# Substitutions in a minibinder against an archaeal PIN domain protein

The target, a PIN domain-containing protein from Archaea: MKLLLDTTYFLPAIGISIKDIPQDVIIKLIERGYEVYISDITLFELSAKGAKYIASRLLSHERVLKGLRAIIYDNRINRIPIYDTTILLTAFKIRSLLDDFIDCLILSSAINKADILITEDEDILMLSRKKEFNNIIGRLNSKFEIRTIKDFIH

The starting 65-residue binder: MEISEEFKRALVELVKIMKEKGFDALEELRKIVKRVFDLSDEEVDAFVEQLLEEEPELRELVESN

Modelled complex:
């Protein structure tokens, strides 16, 4: 089962604790036999967030780089490139429903390359109730789901 | 805050493609940068202006028709 995780679940790997998200959540998913995916856009977001915490003196440069390298060089974490033609085309279809193009790219990546998007974002979770969204995924990936992390670790 | 050359190239290509699809290049650039760098509304305009000074190709994209 192929899981695309949004940025939130990778933040603990670079030293940023998130309430109700275990520090080792990525490793737990891998050990349970899930195929974990990350978008290259998420790597940019992690880098920017890490830089903000370094500038605020909340994290060291070494801690953030250690976390980023651990994600990038773990061959069990599958990377999805930004510039995939199918991902871009689907992202533009979704753009009619979501104003944030980064969300469109992440969602399109999951629809085209995975089985499930894992997110805590209520606006994205509520898309599964919209007729136009269900029409899009029914043509591309009829088994695609949007779920929260609790369904996979409890 | 330093912006990697890899990310600047990605921004140029994304904004170029969005402009070709009929989106407002400046508004889409502001939204992307605000999201990725977790910026406030007050921060985003200064950040974008700095980015346009560093990247003439982005400035051309946002200022052309």
């Amino acid at each position: 089962m192929k899981l695309l995780l949004d940025t939130t679940y990778f933040l603990p790997a670079i030293g940023i604790s998130i309430k109700d998200i275990p520090q080792d959540v990525i490793i737990k998913l891998i050990e349970r036999g899930y195929e974990v995916y990350i978008s290259d856009i998420t790597l940019f977001e992690l880098s920017a967030k890490g830089a903000k915490y370094i500038a605020s003196r909340l994290l060291s440069h070494e801690r953030v780089l250690k976390g980023l390298r651990a994600i990038i060089y773990d061959n069990r974490i599958n990377r999805i490139p930004i510039y995939d033609t199918t991902i871009l085309l689907t992202a533009f279809k979704i753009r009619s429903l979501l104003d944030d193009f980064i969300d469109c790219l992440i969602l399109s990546s999951a629809i085209n390359k995975a089985d499930i998007l894992i997110t805590e974002d209520e606006d994205i979770l509520m898309l599964s109730r919209k007729k136009e969204f269900n029409n899009i995924i029914g043509r591309l990936n009829s088994k695609f789901e949007i779920r929260t992390i609790k369904d996979f670790i409890h | 805050m330093e912006i990697s050359e890899e990310f600047k190239r990605a921004l140029v290509e994304l904004v170029k493609i969005m402009k070709e699809k009929g989106f407002d290049a400046l508004e889409e650039l502001r939204k992307i940068v605000k999201r990725v760098f977790d910026l406030s509304d007050e921060e985003v305009d200064a950040f974008v202006e700095q980015l346009l000074e560093e990247e003439p190709e982005l400035r051309e994209l946002v200022e052309s028709n």

The site was mostly helical. Target F44, A48, Y83, F92, F101, I102 and L105 offered nonpolar and aromatic surface, interspersed with acidic E45, D99, D100 and D103 and basic K49, K52 and R95. The binder met it mainly with its first two helices and neighboring loops.

Every structure and binding effect here was computed, so however plausible, none is a measurement. Each design was compared with the parent sequence, meaning the best one up to that point.

## Design 1: R35A

Binder R35, in helix 2, formed salt bridges with target E45, D100 and D103 and lay against I102. Replacing it with alanine was predicted to destabilize the complex severely. No reliable binding arrangement emerged, probably because a methyl group leaves that acidic cluster without a counter-charge.

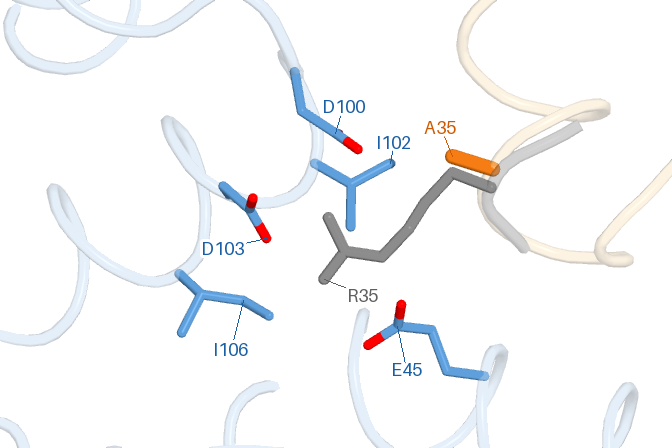
R35A near target E45, D100, I102 and D103, with the old side chain gray, the new one orange and target residues blue. These views use one predicted model apiece and draw its polar contacts as dashes; the text counts only contacts that most of the models share.

## Design 2: R35K+V36R

This pair changed the binder's acid-facing R35 and its neighbor V36, which touched target E45 and I102. The design ranked far lower, and its placement was uncertain. Lysine keeps the charge but lacks arginine's broad hydrogen-bonding head, while arginine may be too bulky for the valine's space. Either could have been responsible.

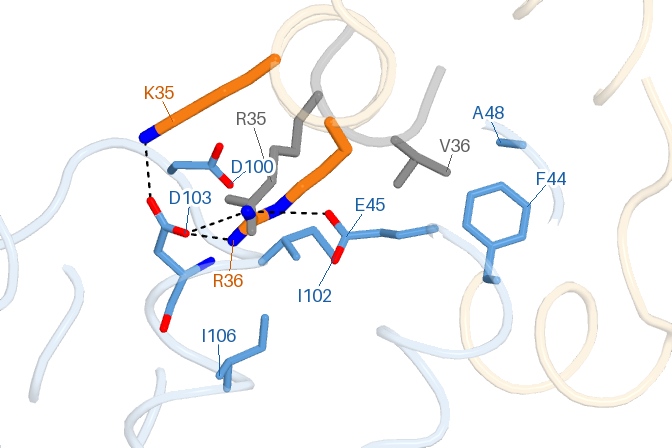
R35K+V36R with target F44, E45, A48, D100, I102 and D103.

## Design 3: I32Y+V36M

Binder I32 and V36, a turn apart in helix 2, both rested on target I102, and V36 also met E45. With tyrosine and methionine there, the design ranked lower. The model could not place it with confidence. Both replacements are larger than the originals, so crowding is a reasonable guess.

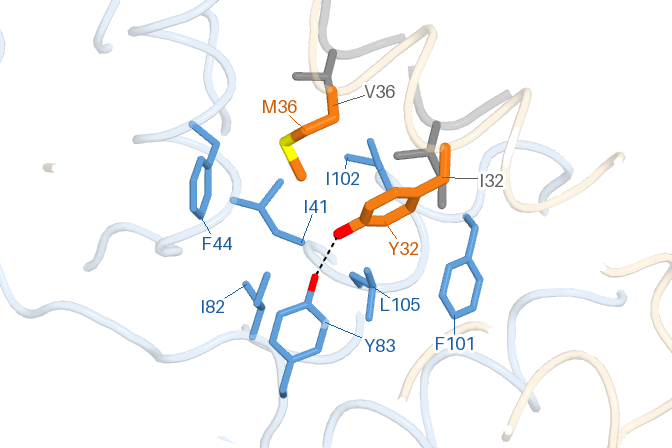
I32Y+V36M with target I41, F44, Y83, F101, I102 and L105.

## Design 4: E13D+M18R

In binder helix 1, E13 leaned on target Y83, and M18 contacted F92 and F101. A large destabilization was predicted for the pair of substitutions, with no dependable structure of the complex. Arginine may have brought an unwelcome positive charge close to target R95, although the shorter, less helix-friendly aspartate could also have contributed.

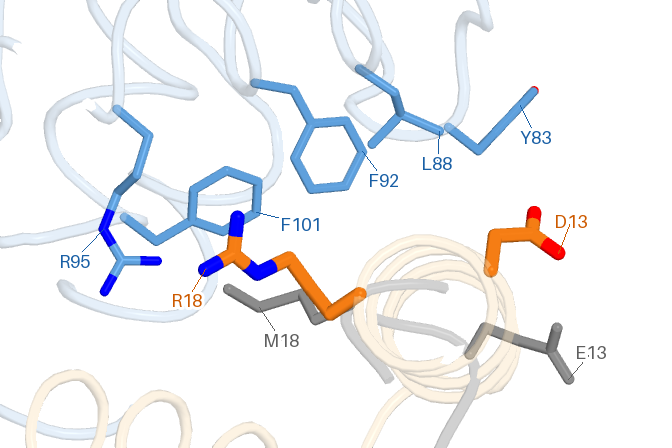
E13D+M18R with target Y83, L88, F92, R95 and F101.

## Design 5: R9M+D38N

Binder R9 only grazed target Y83. D38, in the loop after helix 2, made salt bridges with target K49 and K52 and a backbone hydrogen bond to K52. This design fell far below the parent sequence in rank, and its binding mode was unresolved. Losing the negative charge beside the lysines is the likelier explanation, but D38N was not tested alone.

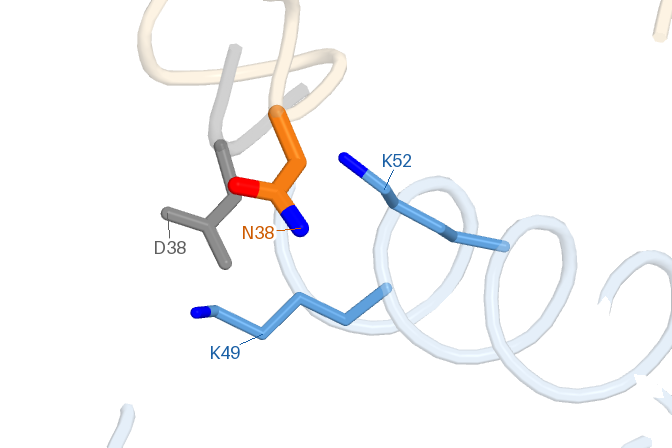
D38N with target K49 and K52.

## Design 6: E13S

Serine replaced binder E13, the helix 1 residue lying against target Y83. The ranking was essentially unchanged, and the parent sequence stayed. Serine still touched Y83, suggesting that this contact needed neither glutamate's length nor its charge. That also points, tentatively, to M18R as the greater problem in design 4.

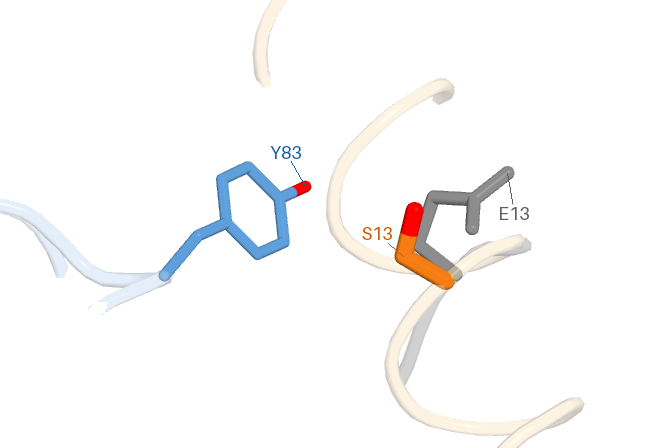
E13S with target Y83.

## Design 7: E6R+L14Y

These helix 1 substitutions affected binder E6, which touched target F44, and L14, which touched L105. Together they were predicted to destabilize the complex, and no trustworthy pose was found. Tyrosine's ring and hydroxyl may fit poorly where leucine sat, but the charge reversal at position 6 cannot be excluded.

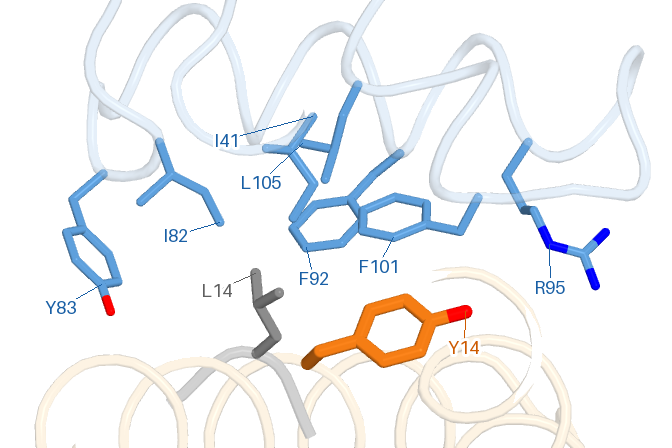
L14Y with target I41, I82, Y83, F92, F101 and L105.

## Design 8: K21L

Binder K21, late in helix 1, lay against the ring of target F92. The leucine version ranked lower and could not be positioned reliably. The contacts do not explain this, since leucine normally suits an aromatic neighbor. Perhaps lysine's flexible chain could cover the ring while keeping its charged tip in water.

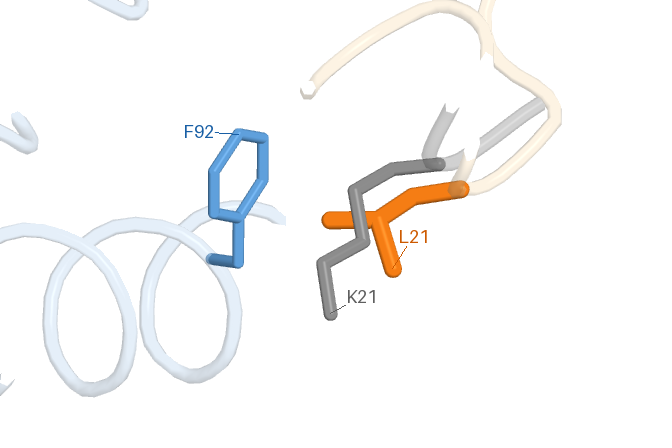
K21L with target F92.

## Design 9: E28A

Binder E28, in helix 2, formed a salt bridge with target R95. Alanine at this position was predicted to destabilize the complex greatly, leaving the binder's location in doubt. Binder K31 also sat near R95, so removing the glutamate probably both broke an ion pair and left like charges facing each other.

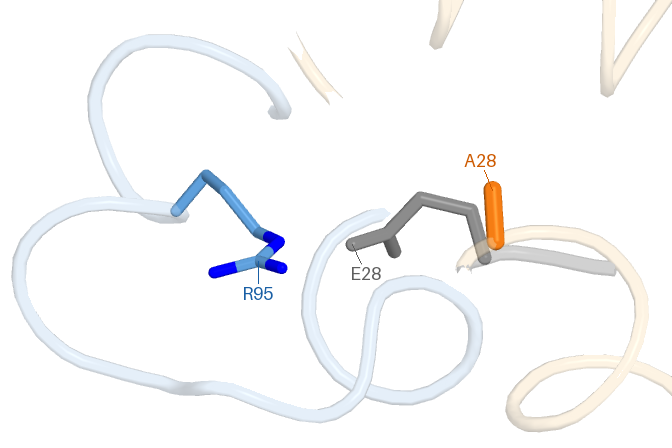
E28A, overlaid on the parent sequence's pose, with target R95.

## Design 10: R35E+V36M

Here the binder's R35, paired with target E45, D100 and D103, became glutamate, and V36, against E45 and I102, became methionine. The result ranked much lower, without a credible docked structure. An acid pointing into other acids should be repelled, which fits the R35A result, though methionine may have added to the penalty.

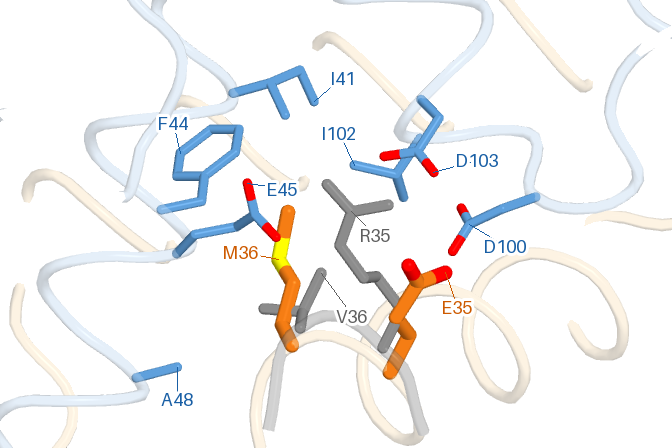
R35E+V36M with target F44, E45, A48, D100, I102 and D103.

## Design 11: L14E+R35K

This design altered binder L14, in contact with target L105, along with R35 at the acidic cluster. The predicted destabilization was again large, and no pose was convincing. Glutamate would put a charge against nonpolar surface, and lysine may not span the acids as arginine did. Their separate costs remained unknown.

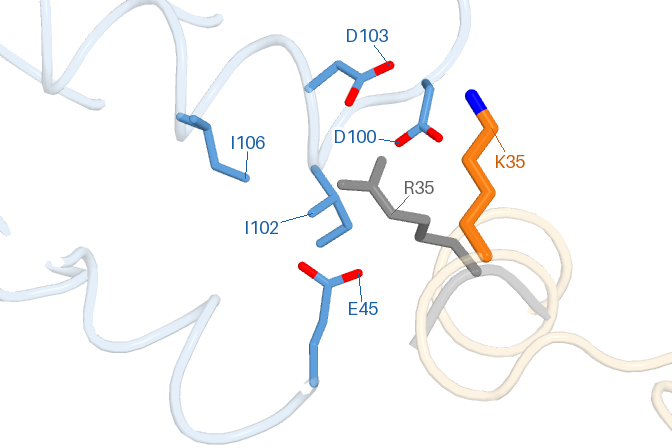
R35K, overlaid on the parent sequence's pose, with target E45, D100, I102 and D103.

## Design 12: A10G+F37H

Binder A10, in helix 1, touched target F44 and made a backbone hydrogen bond to Y83, while F37, in helix 2, covered A48. The double substitution ranked lower, with its orientation on the target unclear. Glycine removes a methyl and tends to loosen helices, and histidine is more polar than phenylalanine, so either might weaken the packing.

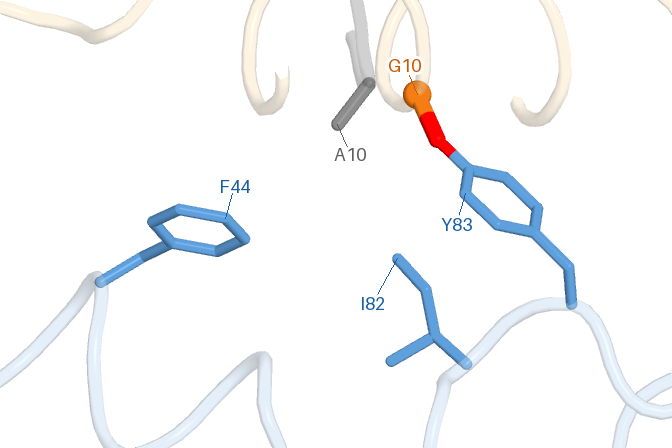
A10G with target F44, I82 and Y83.

## Design 13: R9P+R35G

Proline replaced binder R9, marginally in contact with target Y83, and glycine replaced R35, the partner of target E45, D100 and D103. The combination was predicted to destabilize the complex heavily, and the model settled on no firm arrangement. Beyond removing the salt bridges, it put a residue that disfavors helices into each of the binding helices.

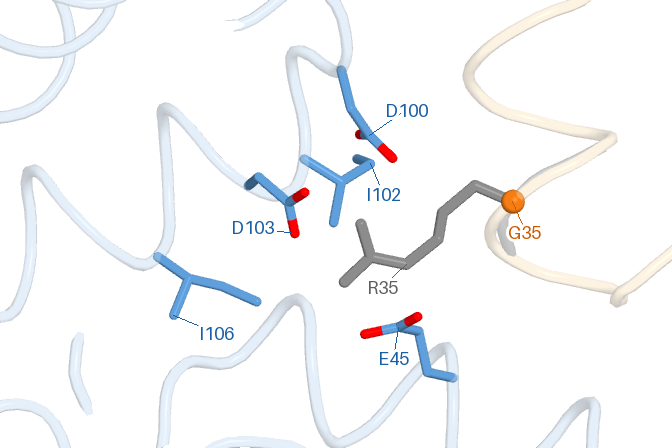
R35G, overlaid on the parent sequence's pose, with target E45, D100, I102 and D103.

## Design 14: L11A+M18Q

Binder L11, in helix 1, had no consistent target contact, whereas M18 lay against target F92 and F101. This design ranked higher and became the parent sequence.

A11 likewise made no lasting contact. Q18 kept both aromatic contacts and added a hydrogen bond to target R95, while the salt bridge from binder K31 to target D99 was lost. Glutamine is close to methionine in size, and its neutral amide can accept a hydrogen bond from R95, which an arginine here would tend to repel. That may explain the gain, but L11A could have helped indirectly.

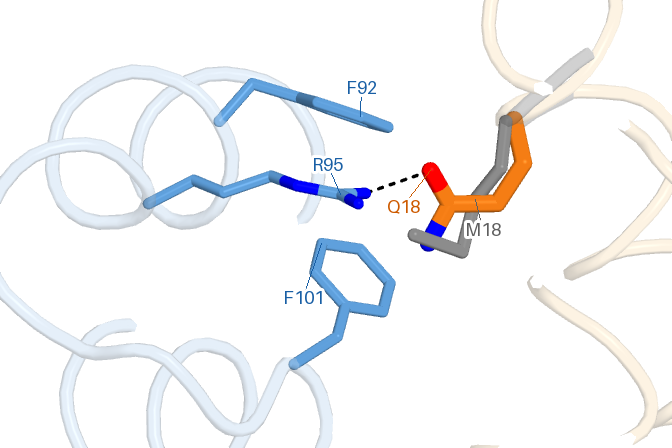
M18Q with target F92, R95 and F101.

## Design 15: A10R

On the new parent sequence, arginine replaced binder A10, which touched target F44 and hydrogen-bonded to Y83 through the backbone. The substitution was predicted to stabilize the complex substantially, and it was carried forward alongside L11A+M18Q.

R10 contacted F44 and hydrogen-bonded to Y83. Its long chain may cover more of the aromatic surface than alanine or glycine can, while still offering hydrogen-bond donors. The wider interface shifted too: binder M1 now lay against target A51, K52 and A55, while binder E6, L14 and I32 lost their contacts with target F44, L105 and I102, respectively. Some of the benefit may have come from this reseating.

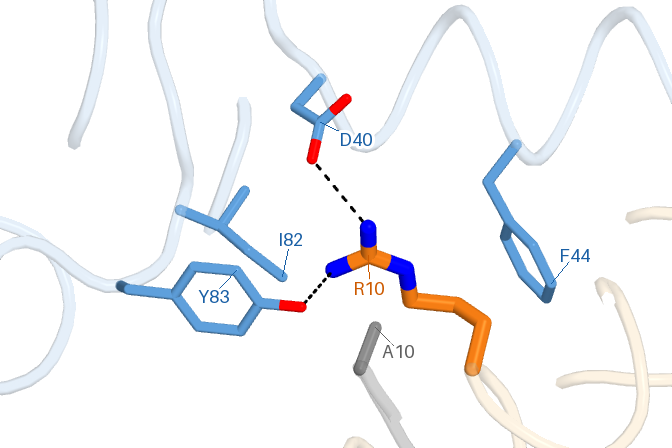
A10R with target D40, F44, I82 and Y83.

## Design 16: I32A

In the updated parent sequence, binder I32 rested on target F44. Shortening it to alanine sent the design far down the ranking and left no well-defined complex. A cavity beside the ring is the likely cause. Taken with design 3, this suggests a preference for a medium-sized hydrophobic side chain.

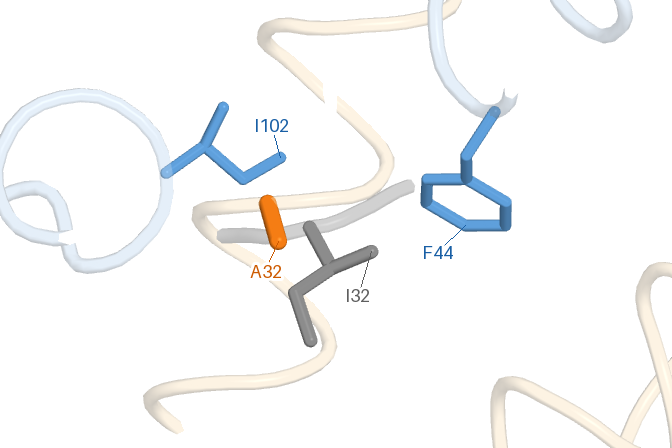
I32A, overlaid on the parent sequence's pose, with target F44 and I102.

## Design 17: L14V

Binder L14 now nestled among target I41, F44 and F101. Valine in its place was predicted to destabilize the complex sharply, and the pose became uncertain. Valine is hydrophobic but shorter and less comfortable in a helix, so it probably failed to fill the space. The earlier tyrosine and glutamate designs were also consistent with a need for leucine's shape and nonpolar character.

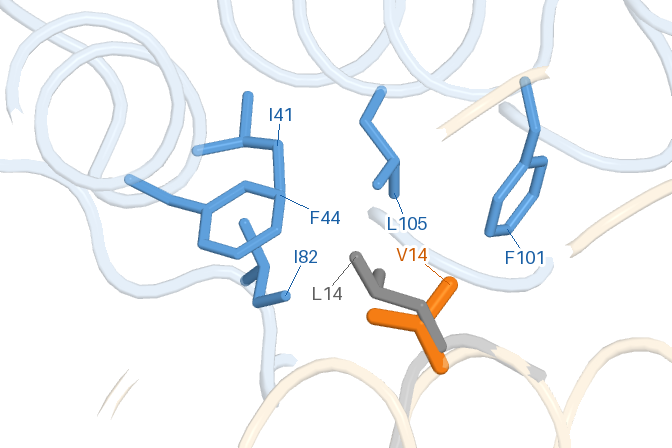
L14V, overlaid on the parent sequence's pose, with target I41, F44, F101 and L105.

## Design 18: K31R+F37L

In the parent sequence's model, binder K31 sat near the like-charged target R95 and was again paired with D99. Binder F37 covered target A48 and made a backbone hydrogen bond to K52. The design ranked about level with the parent sequence, which was retained.

L37 preserved the contacts of F37, suggesting that an aromatic ring was unnecessary. R31 stayed near R95 but lacked the D99 salt bridge. Binder V36 gained a backbone hydrogen bond to target K49, and binder Q18 lost its bond to R95, so gains and losses may have canceled.

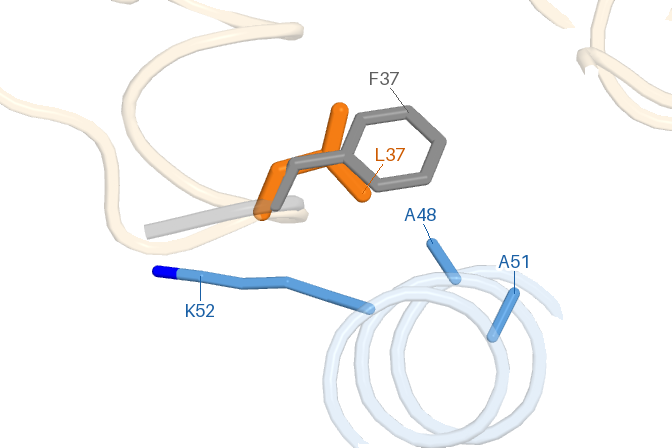
F37L with target A48, A51 and K52.

## The resulting binder

The best design overall was design 15, carrying A10R+L11A+M18Q. It ranked far higher than the starting binder, and its interface was predicted with confidence.

Its sequence: MEISEEFKRRAVELVKIQKEKGFDALEELRKIVKRVFDLSDEEVDAFVEQLLEEEPELRELVESN

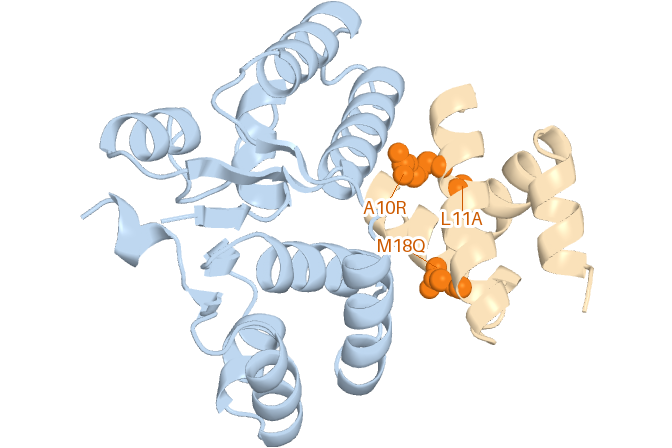
The whole final complex, with the target pale blue, the binder pale orange and side chains that differ from the start as orange spheres.

## What this target wants from a binder

The predictions favored matched charges in and just after binder helix 2: arginine at 35 for target E45, D100 and D103, and glutamate at 28 for target R95. Aspartate at 38, facing target K49 and K52, probably belongs with them, though it was changed only in a pair.

Around target F44, they favored well-fitted hydrophobic side chains, especially leucine at binder position 14 and isoleucine at 32, with valine kept at 36. Arginine at 10, against target F44 and Y83, gave the clearest predicted gain. Near target F92, the preferred residues combined a carbon chain with a polar tip: lysine at 21 and glutamine at 18, the latter introduced together with alanine at 11. Serine at 13 was tolerated, as was the pair of arginine at 31 and leucine at 37.

The predictions argued against removing the charges at binder positions 28 and 35, shrinking 14 or 32, and putting leucine at 21. With less certainty, because the evidence came from paired substitutions, they also disfavored lysine or glutamate at 35, arginine at 18, bulkier residues at 14, 32 and 36, and glycine or proline within the binding helices.